Mutating a nanobody against the tellurite resistance protein TehB

The target is the tellurite resistance protein TehB from Burkholderiales.

Target sequence: MTCSPHPAAVTAAPSAWVQRFAHLLPPGAQVLDLACGSGRHARWLAAQGHAVTGVDRDAHALAALPPEVDTLVADLENAPWPLPDRHFDAVVVTNYLWRPLWPQVLASIRPGGVLLYETFAQGNAAYGKPSRPDFLLAPGELLQVCAGWTVVAYEHGLLRQPERVVQRVAAIAPGLTASPPVALSA

Starting nanobody, numbered sequentially rather than by an antibody scheme: QVQLVESGGGLVQAGDSLRLSCAASGRIFTLRAVAWFRQAPGKEREFVAAITWNHGFPYYADSVRGRFTISKDNAKNTVNLRMNSLKSEDTAIYYCAAPRQPLYYLRYLPSEFDYWGQGTQVTVSS

Modelled complex:
Amino acid sequence: MTCSPHPAAVTAAPSAWVQRFAHLLPPGAQVLDLACGSGRHARWLAAQGHAVTGVDRDAHALAALPPEVDTLVADLENAPWPLPDRHFDAVVVTNYLWRPLWPQVLASIRPGGVLLYETFAQGNAAYGKPSRPDFLLAPGELLQVCAGWTVVAYEHGLLRQPERVVQRVAAIAPGLTASPPVALSA
Amino acid sequence: QVQLVESGGGLVQAGDSLRLSCAASGRIFTLRAVAWFRQAPGKEREFVAAITWNHGFPYYADSVRGRFTISKDNAKNTVNLRMNSLKSEDTAIYYCAAPRQPLYYLRYLPSEFDYWGQGTQVTVSS
Repeated sequence: MTCSPHPAAVTAAPSAWVQRFAHLLPPGAQVLDLACGSGRHARWLAAQGHAVTGVDRDAHALAALPPEVDTLVADLENAPWPLPDRHFDAVVVTNYLWRPLWPQVLASIRPGGVLLYETFAQGNAAYGKPSRPDFLLAPGELLQVCAGWTVVAYEHGLLRQPERVVQRVAAIAPGLTASPPVALSA
Repeated sequence: QVQLVESGGGLVQAGDSLRLSCAASGRIFTLRAVAWFRQAPGKEREFVAAITWNHGFPYYADSVRGRFTISKDNAKNTVNLRMNSLKSEDTAIYYCAAPRQPLYYLRYLPSEFDYWGQGTQVTVSS
């Protein structure tokens, strides 16, 4: 074995939100982990058999991901959307907010596809960084972004260990036909 | 190490189609992507198209989008470039290449690719 495994350093757990709602994904789903960093979600979802694409500006973080995760180095803020011809069964975004991307993120999700989004929100300045309003979701912002979508779950509030204020959503893009009710838990 | 071998080049007329193939061998389990580059006389090598190795997602240069299609045949470990509506400007030596590192969107520089084939000539006459 010639690889340099870093299981303790690179295996930070996926967020509880992603874990709770991963059951919404069909088997072998095509998933985008946007601004994925070291890829804690990409690794976890790929281990469950999903076809995951990880996008981040940090080439070193992406190079550490296992080969079954497709990776693309991209500057999401100062370059065009890197996936204009790709559509996904799910998009996962955590700890990242760049509002000009919203139209591209939503358009990249197939009808009936899933958005899992979790990041810092108003109130976080009392606990740490980010603290500037332009890096924090406003109350209800993810609900407004997902207007017309089926919101399976939405939260805005304080998490502990560490203390931080987040907003998060699990939402399903409009489909072509009526869908059966979704399970709120696996 | 990975070896890449191109085939399928030739002389065609403008408007014709042509299919290039890139056969990969060796330690192919380490591949992340395979790309096609081309080099016209007196010019630098330029990116044409790439495809991810494991899941087959394609990327194209703007100059070929809509005319060229990149695909992967998993059974043969080959990457194919179908070139339709060829123009004289497409005349070049076409190279198959693979990086050891993740692909950079919009950079696709030859210096970021580690494995190269020998090239195959495509000539499009008017």

Nothing here has been tested at the bench, and all structures and effects on binding are a model's predictions.

The first step is F57→L/L103→E. The nanobody's F57, in CDR2, rests against target D70 and R86, while L103, in CDR3, forms a backbone hydrogen bond with target V73. Predicted binding affinity following these mutations turns out lower, so the starting sequence remains the working design. The variant cannot be placed reliably on the target. A charge beside a largely nonpolar strand may be costly, although the change at 57 could also be responsible.

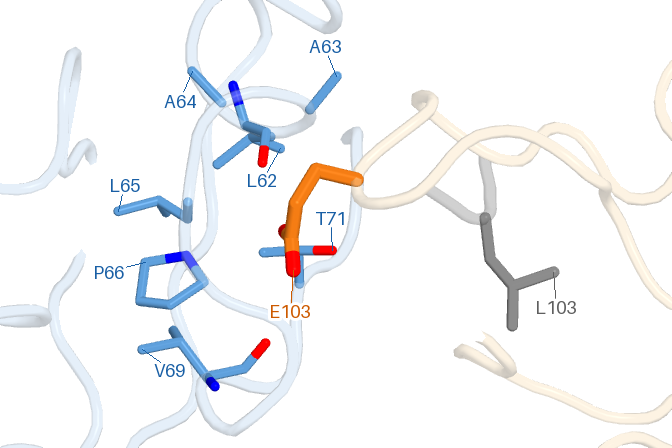
L103→E overlaid on the earlier pose near target L62, A63 and T71, with the old side chain gray, the new one orange and target residues blue. The close-ups each come from a single predicted structure, whose polar contacts are dashed; some don't hold up in repeat predictions, and the text doesn't count them.

The next step is F29→S/N54→R. F29, in CDR1, only grazes target P67. N54, in CDR2, hydrogen-bonds to the backbone of that proline and lies against target E68. The predicted effect is favorable for binding, and both mutations enter the working design. S29 stays peripheral, and R54 keeps the E68 contact but loses the hydrogen bond. A positive charge may suit this acidic stretch, but no salt bridge appears, and the contacts leave the gain unexplained.

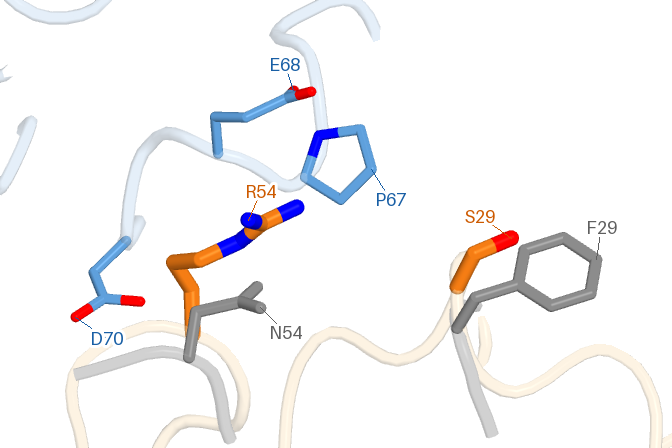
N54→R and F29→S, with target P67, E68 and D70.

R32→N shortens a CDR1 side chain that lies against target A63 and hydrogen-bonds to the backbones of target A63 and L65. In this variant, the binder's modelled hold on the target is much weaker, and R32 is retained. No dependable pose emerges. Asparagine probably lacks the reach and the multiple donors with which arginine engages backbone carbonyls at the end of the target helix.

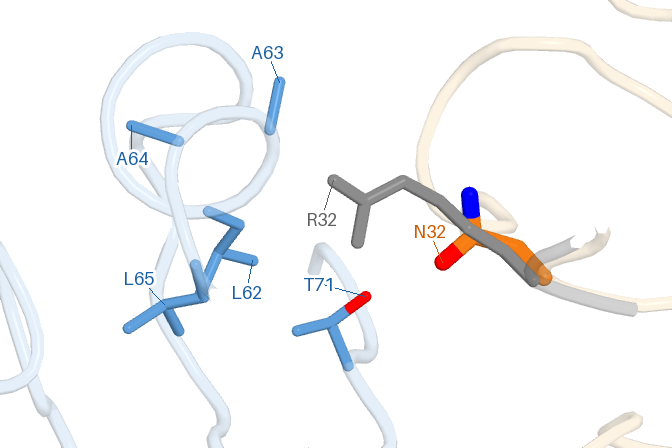
R32→N, with target L62, A63 and L65.

In L31→I/G56→N/Y105→N, the first two residues only brush target P67 and D70, respectively. Y105, in CDR3, covers target L72 and P82 and pairs with the backbone of target V73. Computed affinity comes out lower, and the set is dropped. N105 preserves those contacts, but I31 and N56 make no lasting ones, and R32 stops packing against target A63. An amide may be a poor match for leucine and proline, though the mutations cannot be judged separately.

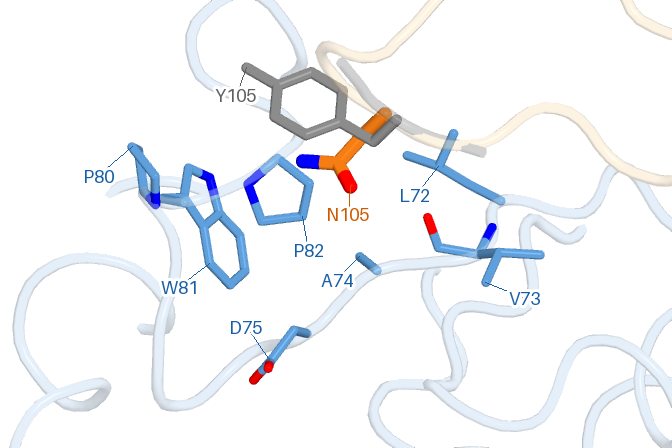
Y105→N, with target L72, V73 and P82.

F57→I replaces a ring that now touches only target R86. The effect on predicted binding is strongly favorable, and I57 joins the working design. Isoleucine reaches target T53 and L83 as well as R86. Nearby, the binder's R54 gains contacts with target P67 and D70, including a backbone hydrogen bond to the latter, while H55 loses its bond to target E68. The branched side chain appears to fit this site better than a flat ring, letting CDR2 settle against the target.

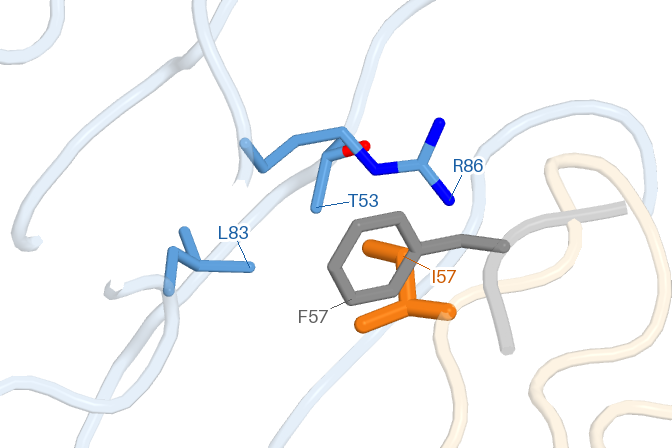
F57→I, with target T53, L83 and R86.

The following step is W53→I/G56→T/Y105→A. W53 skims target D70, and the backbone of G56 hydrogen-bonds to target R86. Y105 now spans target L72, A74, W81 and P82, bonding to the backbones of W81 and V73. The variant's predicted hold is much weaker, so it is set aside. I53 and T56 have no stable contacts, A105 loses target W81, and R32 and R54 both lose hydrogen bonds. Threonine may distort a turn that needs glycine's flexibility, and alanine offers little surface for packing.

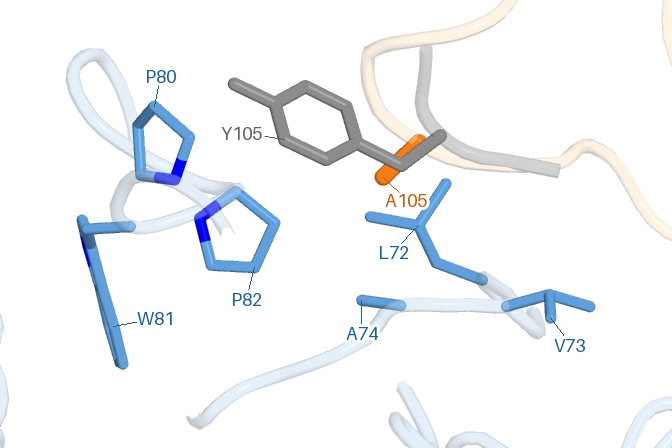
Y105→A, with target L72, A74, W81 and P82.

P102→Q/L103→M/Y105→F alters three CDR3 residues. P102 nestles against target L62, A63, T71 and V73, L103 touches target L72, and Y105 retains the contacts just described. Predicted affinity turns out far lower, and the working design stands. Q102 bonds to the backbone of target A59 but keeps only V73 of the proline's partners. M103 leaves target L72, F105 loses the hydrogen bond to target W81, and R32 detaches from target A63 and T71. Losing proline's rigid, nonpolar fit between helix and strand is one plausible cause.

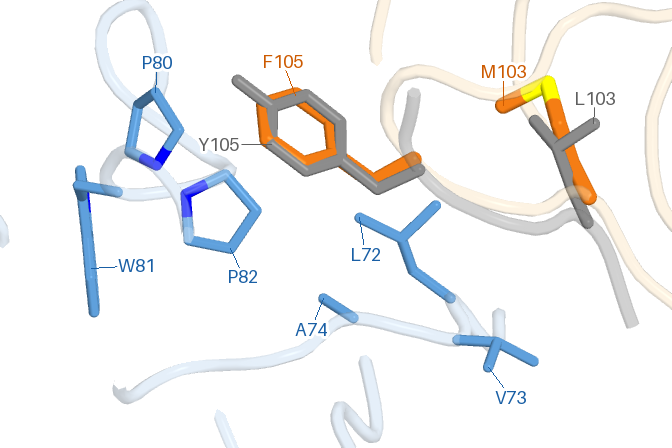
Y105→F and L103→M, with target L72, V73, W81 and P82.

R54→N/Q101→E restores the original residue at 54, where arginine lies along target P67, E68 and D70, and changes a CDR3 glutamine that hardly reaches target A63. The computed effect is strongly unfavorable for binding, and the pair is not kept. N54 adds hydrogen bonds to target D70 and the P67 backbone, E101 remains marginal, and R32 loses its bond to target L65. These small shifts do not account for so large a drop.

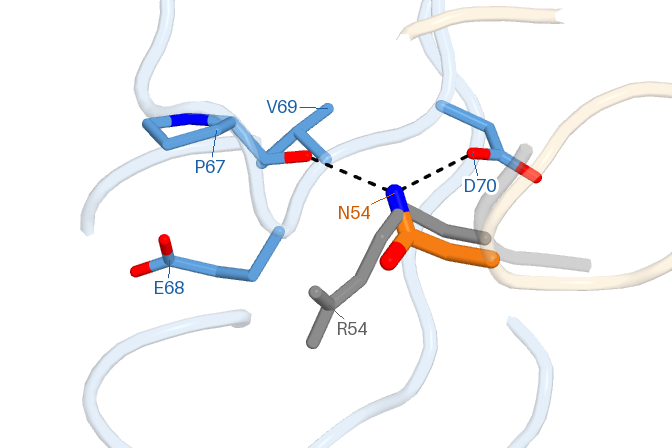
R54→N, with target P67, E68 and D70.

In R32→G/Y104→H, the arginine being replaced bonds to target A63, L65 and T71, and the CDR3 tyrosine leans on target A59 and V73. The binder's modelled hold is much weaker, so neither mutation is adopted. No reliable pose is found. Glycine removes all of the arginine's side-chain bonds, which makes it the likelier cause given the result with R32→N.

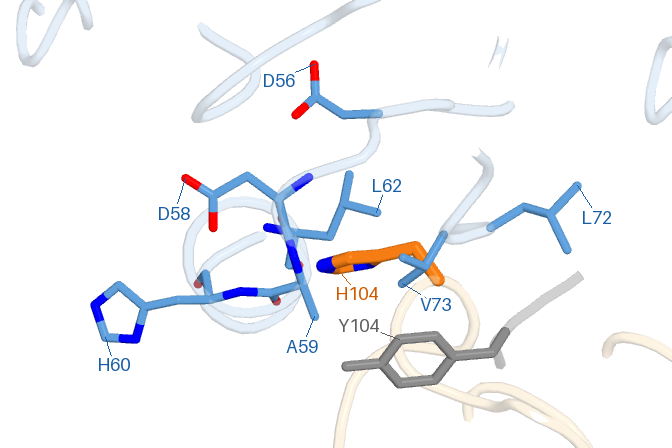
Y104→H overlaid on the earlier pose near target A59 and V73.

W53→V/I57→V/Y105→K changes the tryptophan at the edge of target D70, the isoleucine against target T53, L83 and R86, and the tyrosine over target L72 and P82. Predicted affinity following this step is far lower, and the working design is unchanged. The model finds no convincing placement. Valine may underfill the site at 57, and lysine would bring a charge onto a nonpolar patch.

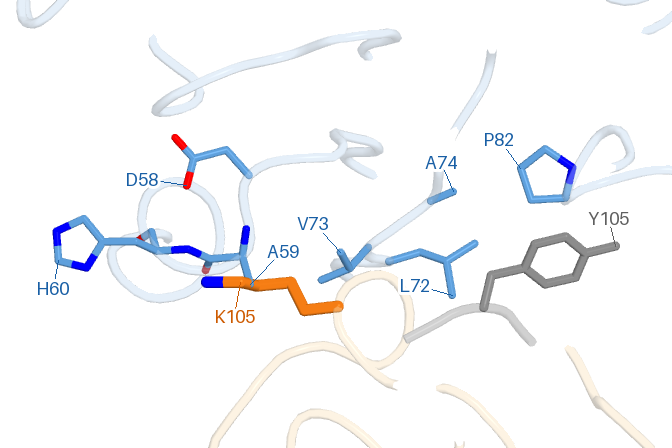
Y105→K overlaid on the earlier pose near target L72, A74 and P82.

R54→N/Y105→V again replaces the arginine along target P67, E68 and D70, together with the tyrosine spanning target L72, A74, W81 and P82. The predicted effect is favorable for binding, and both mutations are carried forward. N54 again bonds to target P67 and D70. V105 keeps target L72, P82 and the V73 backbone bond but gives up A74 and W81, while R32 loses its A63 packing and L65 bond. Valine is nonpolar and favors extended backbones, which may suit pairing with the target strand. Since R54→N fared badly alongside Q101→E, its companion mutation evidently matters.

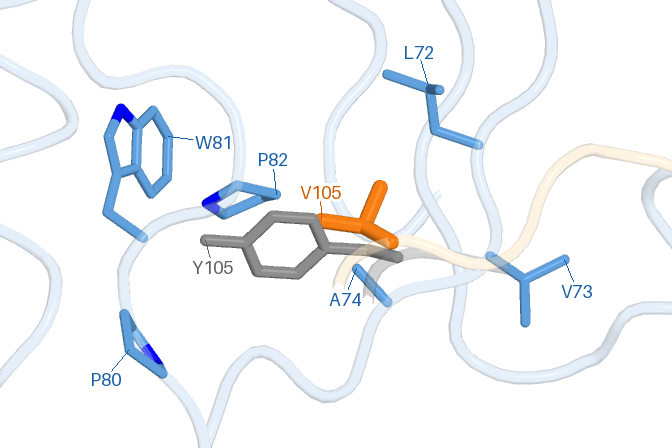
Y105→V, with target L72, V73 and P82.

Y104→H now changes only the ring resting on target A59 and V73. In this variant, the predicted hold is essentially unchanged, and the working design keeps tyrosine. Histidine retains V73 and loses A59, so that contact seems dispensable. This also supports R32→G as the main source of the earlier loss.

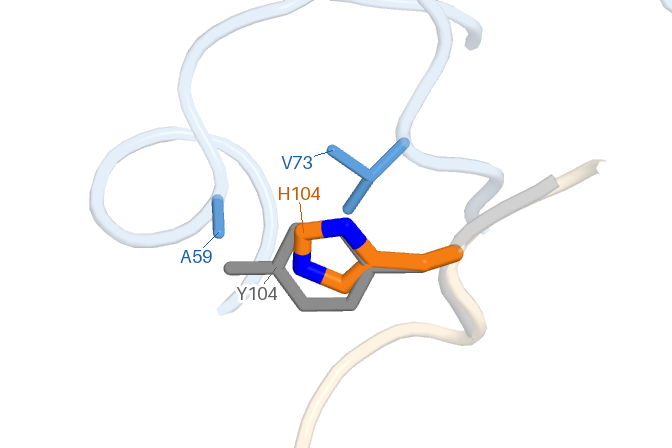
Y104→H, with target A59 and V73.

In S29→Y/Y59→F, the serine is barely in reach of target P67, while the CDR2 tyrosine touches target L72 and hydrogen-bonds to the backbone of target P82. Computed affinity turns out about the same, and the pair is not taken up. Y29 stays peripheral. F59 trades the hydrogen bond for contact with target L83, and I57 reaches target F88, so added packing may offset the missing hydroxyl.

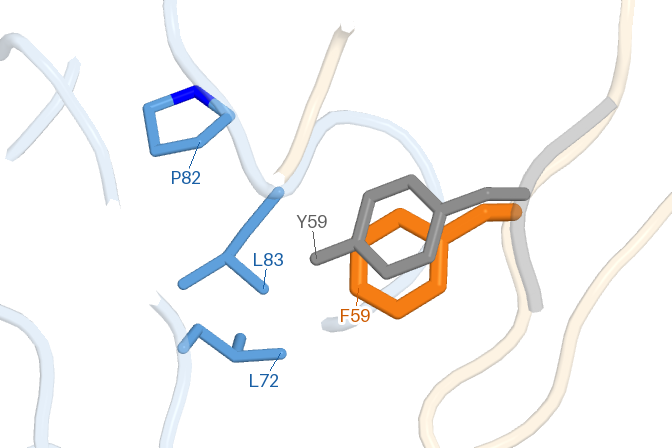
Y59→F, with target L72, P82 and L83.

L103→M/L106→F replaces two CDR3 leucines, the first against target L72 and the second against target P80. The predicted effect is roughly neutral for binding, and both leucines stay. M103 loses L72 but preserves the backbone bond to target V73, while F106 extends over target P80, W81 and P82. Either both positions tolerate these nonpolar replacements, or a loss and a gain cancel.

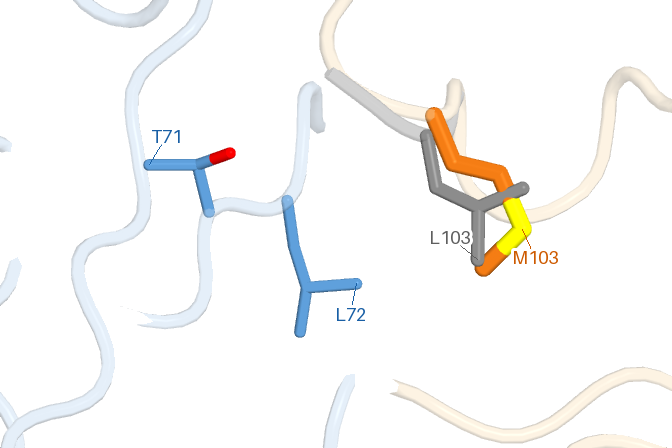
L103→M, with target T71 and L72.

I57→V/P102→R/V105→S changes the residues packed against target T53, L83 and R86, target L62, A63 and T71, and target L72 and P82, respectively. The binder's modelled hold is much weaker, and the variant is discarded. It has no trustworthy pose. Arginine may crowd the proline's site, while the other mutations remove nonpolar surface, so any of them could contribute.

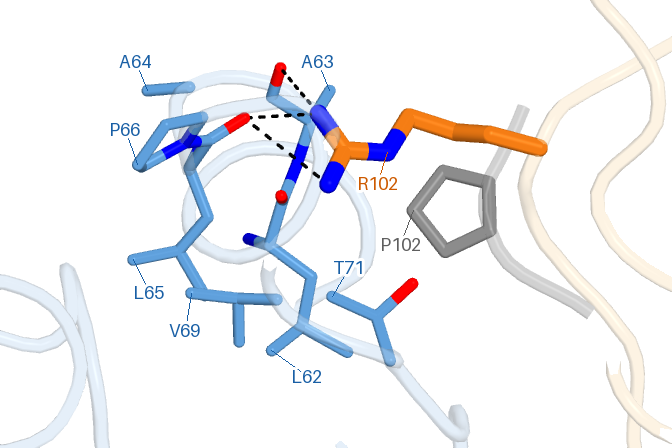
P102→R, with target L62, A63 and T71.

In I28→T/P99→K/Q101→E, neither I28 in CDR1 nor P99 in CDR3 makes a persistent contact, and Q101 only grazes target A63. Predicted affinity turns out higher, and all three join the working design. The new residues are no more engaged than the old. However, R32 gains bonds to the backbones of target L65 and V69, and L103 adds a backbone bond with target T71. The benefit is probably indirect, through loop shape, and cannot be assigned to one mutation.

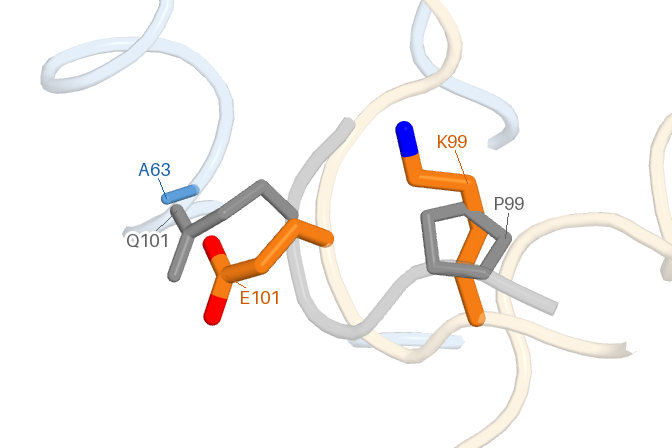
Q101→E and P99→K, with target A63.

P102→V/V105→D replaces the proline against target L62, A63 and T71 and the valine over target L72, A74 and P82. The computed effect is strongly unfavorable for binding, and the working design is retained. The variant cannot be confidently positioned. Burying aspartate on a nonpolar patch is likely to be costly, and removing proline may loosen the loop.

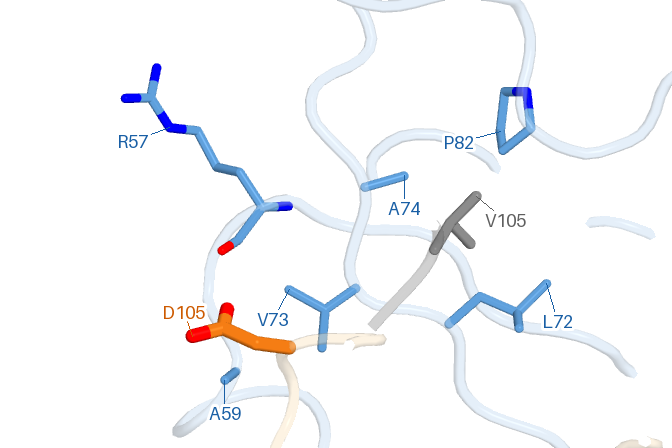
V105→D overlaid on the earlier pose near target L72, A74 and P82.

The best design overall carries I28→T/F29→S/F57→I/P99→K/Q101→E/Y105→V, with position 54 back to asparagine. Its interface is modelled with confidence, and it is predicted to bind much more strongly than the starting nanobody.

Final sequence: QVQLVESGGGLVQAGDSLRLSCAASGRTSTLRAVAWFRQAPGKEREFVAAITWNHGIPYYADSVRGRFTISKDNAKNTVNLRMNSLKSEDTAIYYCAAKREPLYVLRYLPSEFDYWGQGTQVTVSS

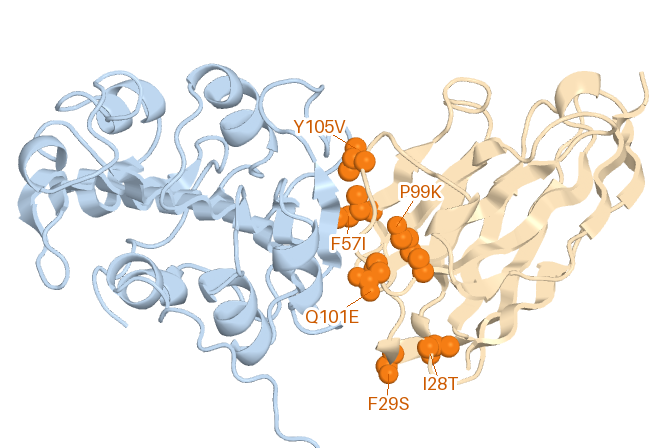
The final complex, with the target pale blue, the binder pale orange and side chains that differ from the start shown as orange spheres.

The predictions favor a binder that grips the target strand from D70 to A74 and the surfaces on either side. In CDR3, the backbones of 103 and 105 pair with target T71 and V73, proline at 102 fits against the neighboring helix, and a nonpolar residue such as valine at 105 covers target L72 and P82. In CDR1, position 32 needs arginine's long reach to target A63, L65, V69 and T71. In CDR2, T52, N54 and H55 supply hydrogen bonds around target D70, G56 bonds to target R86, and isoleucine at 57, the only mutation shown to help by itself, packs against target T53, L83 and R86.

Positions 29, 59, 104 and 106 appear more tolerant. The predictions argue most directly against shortening R32. They also disfavor replacing G56 or P102, trimming I57 to valine, charging position 103, and putting a polar or charged residue at 105, although each of those changes was tried only alongside others.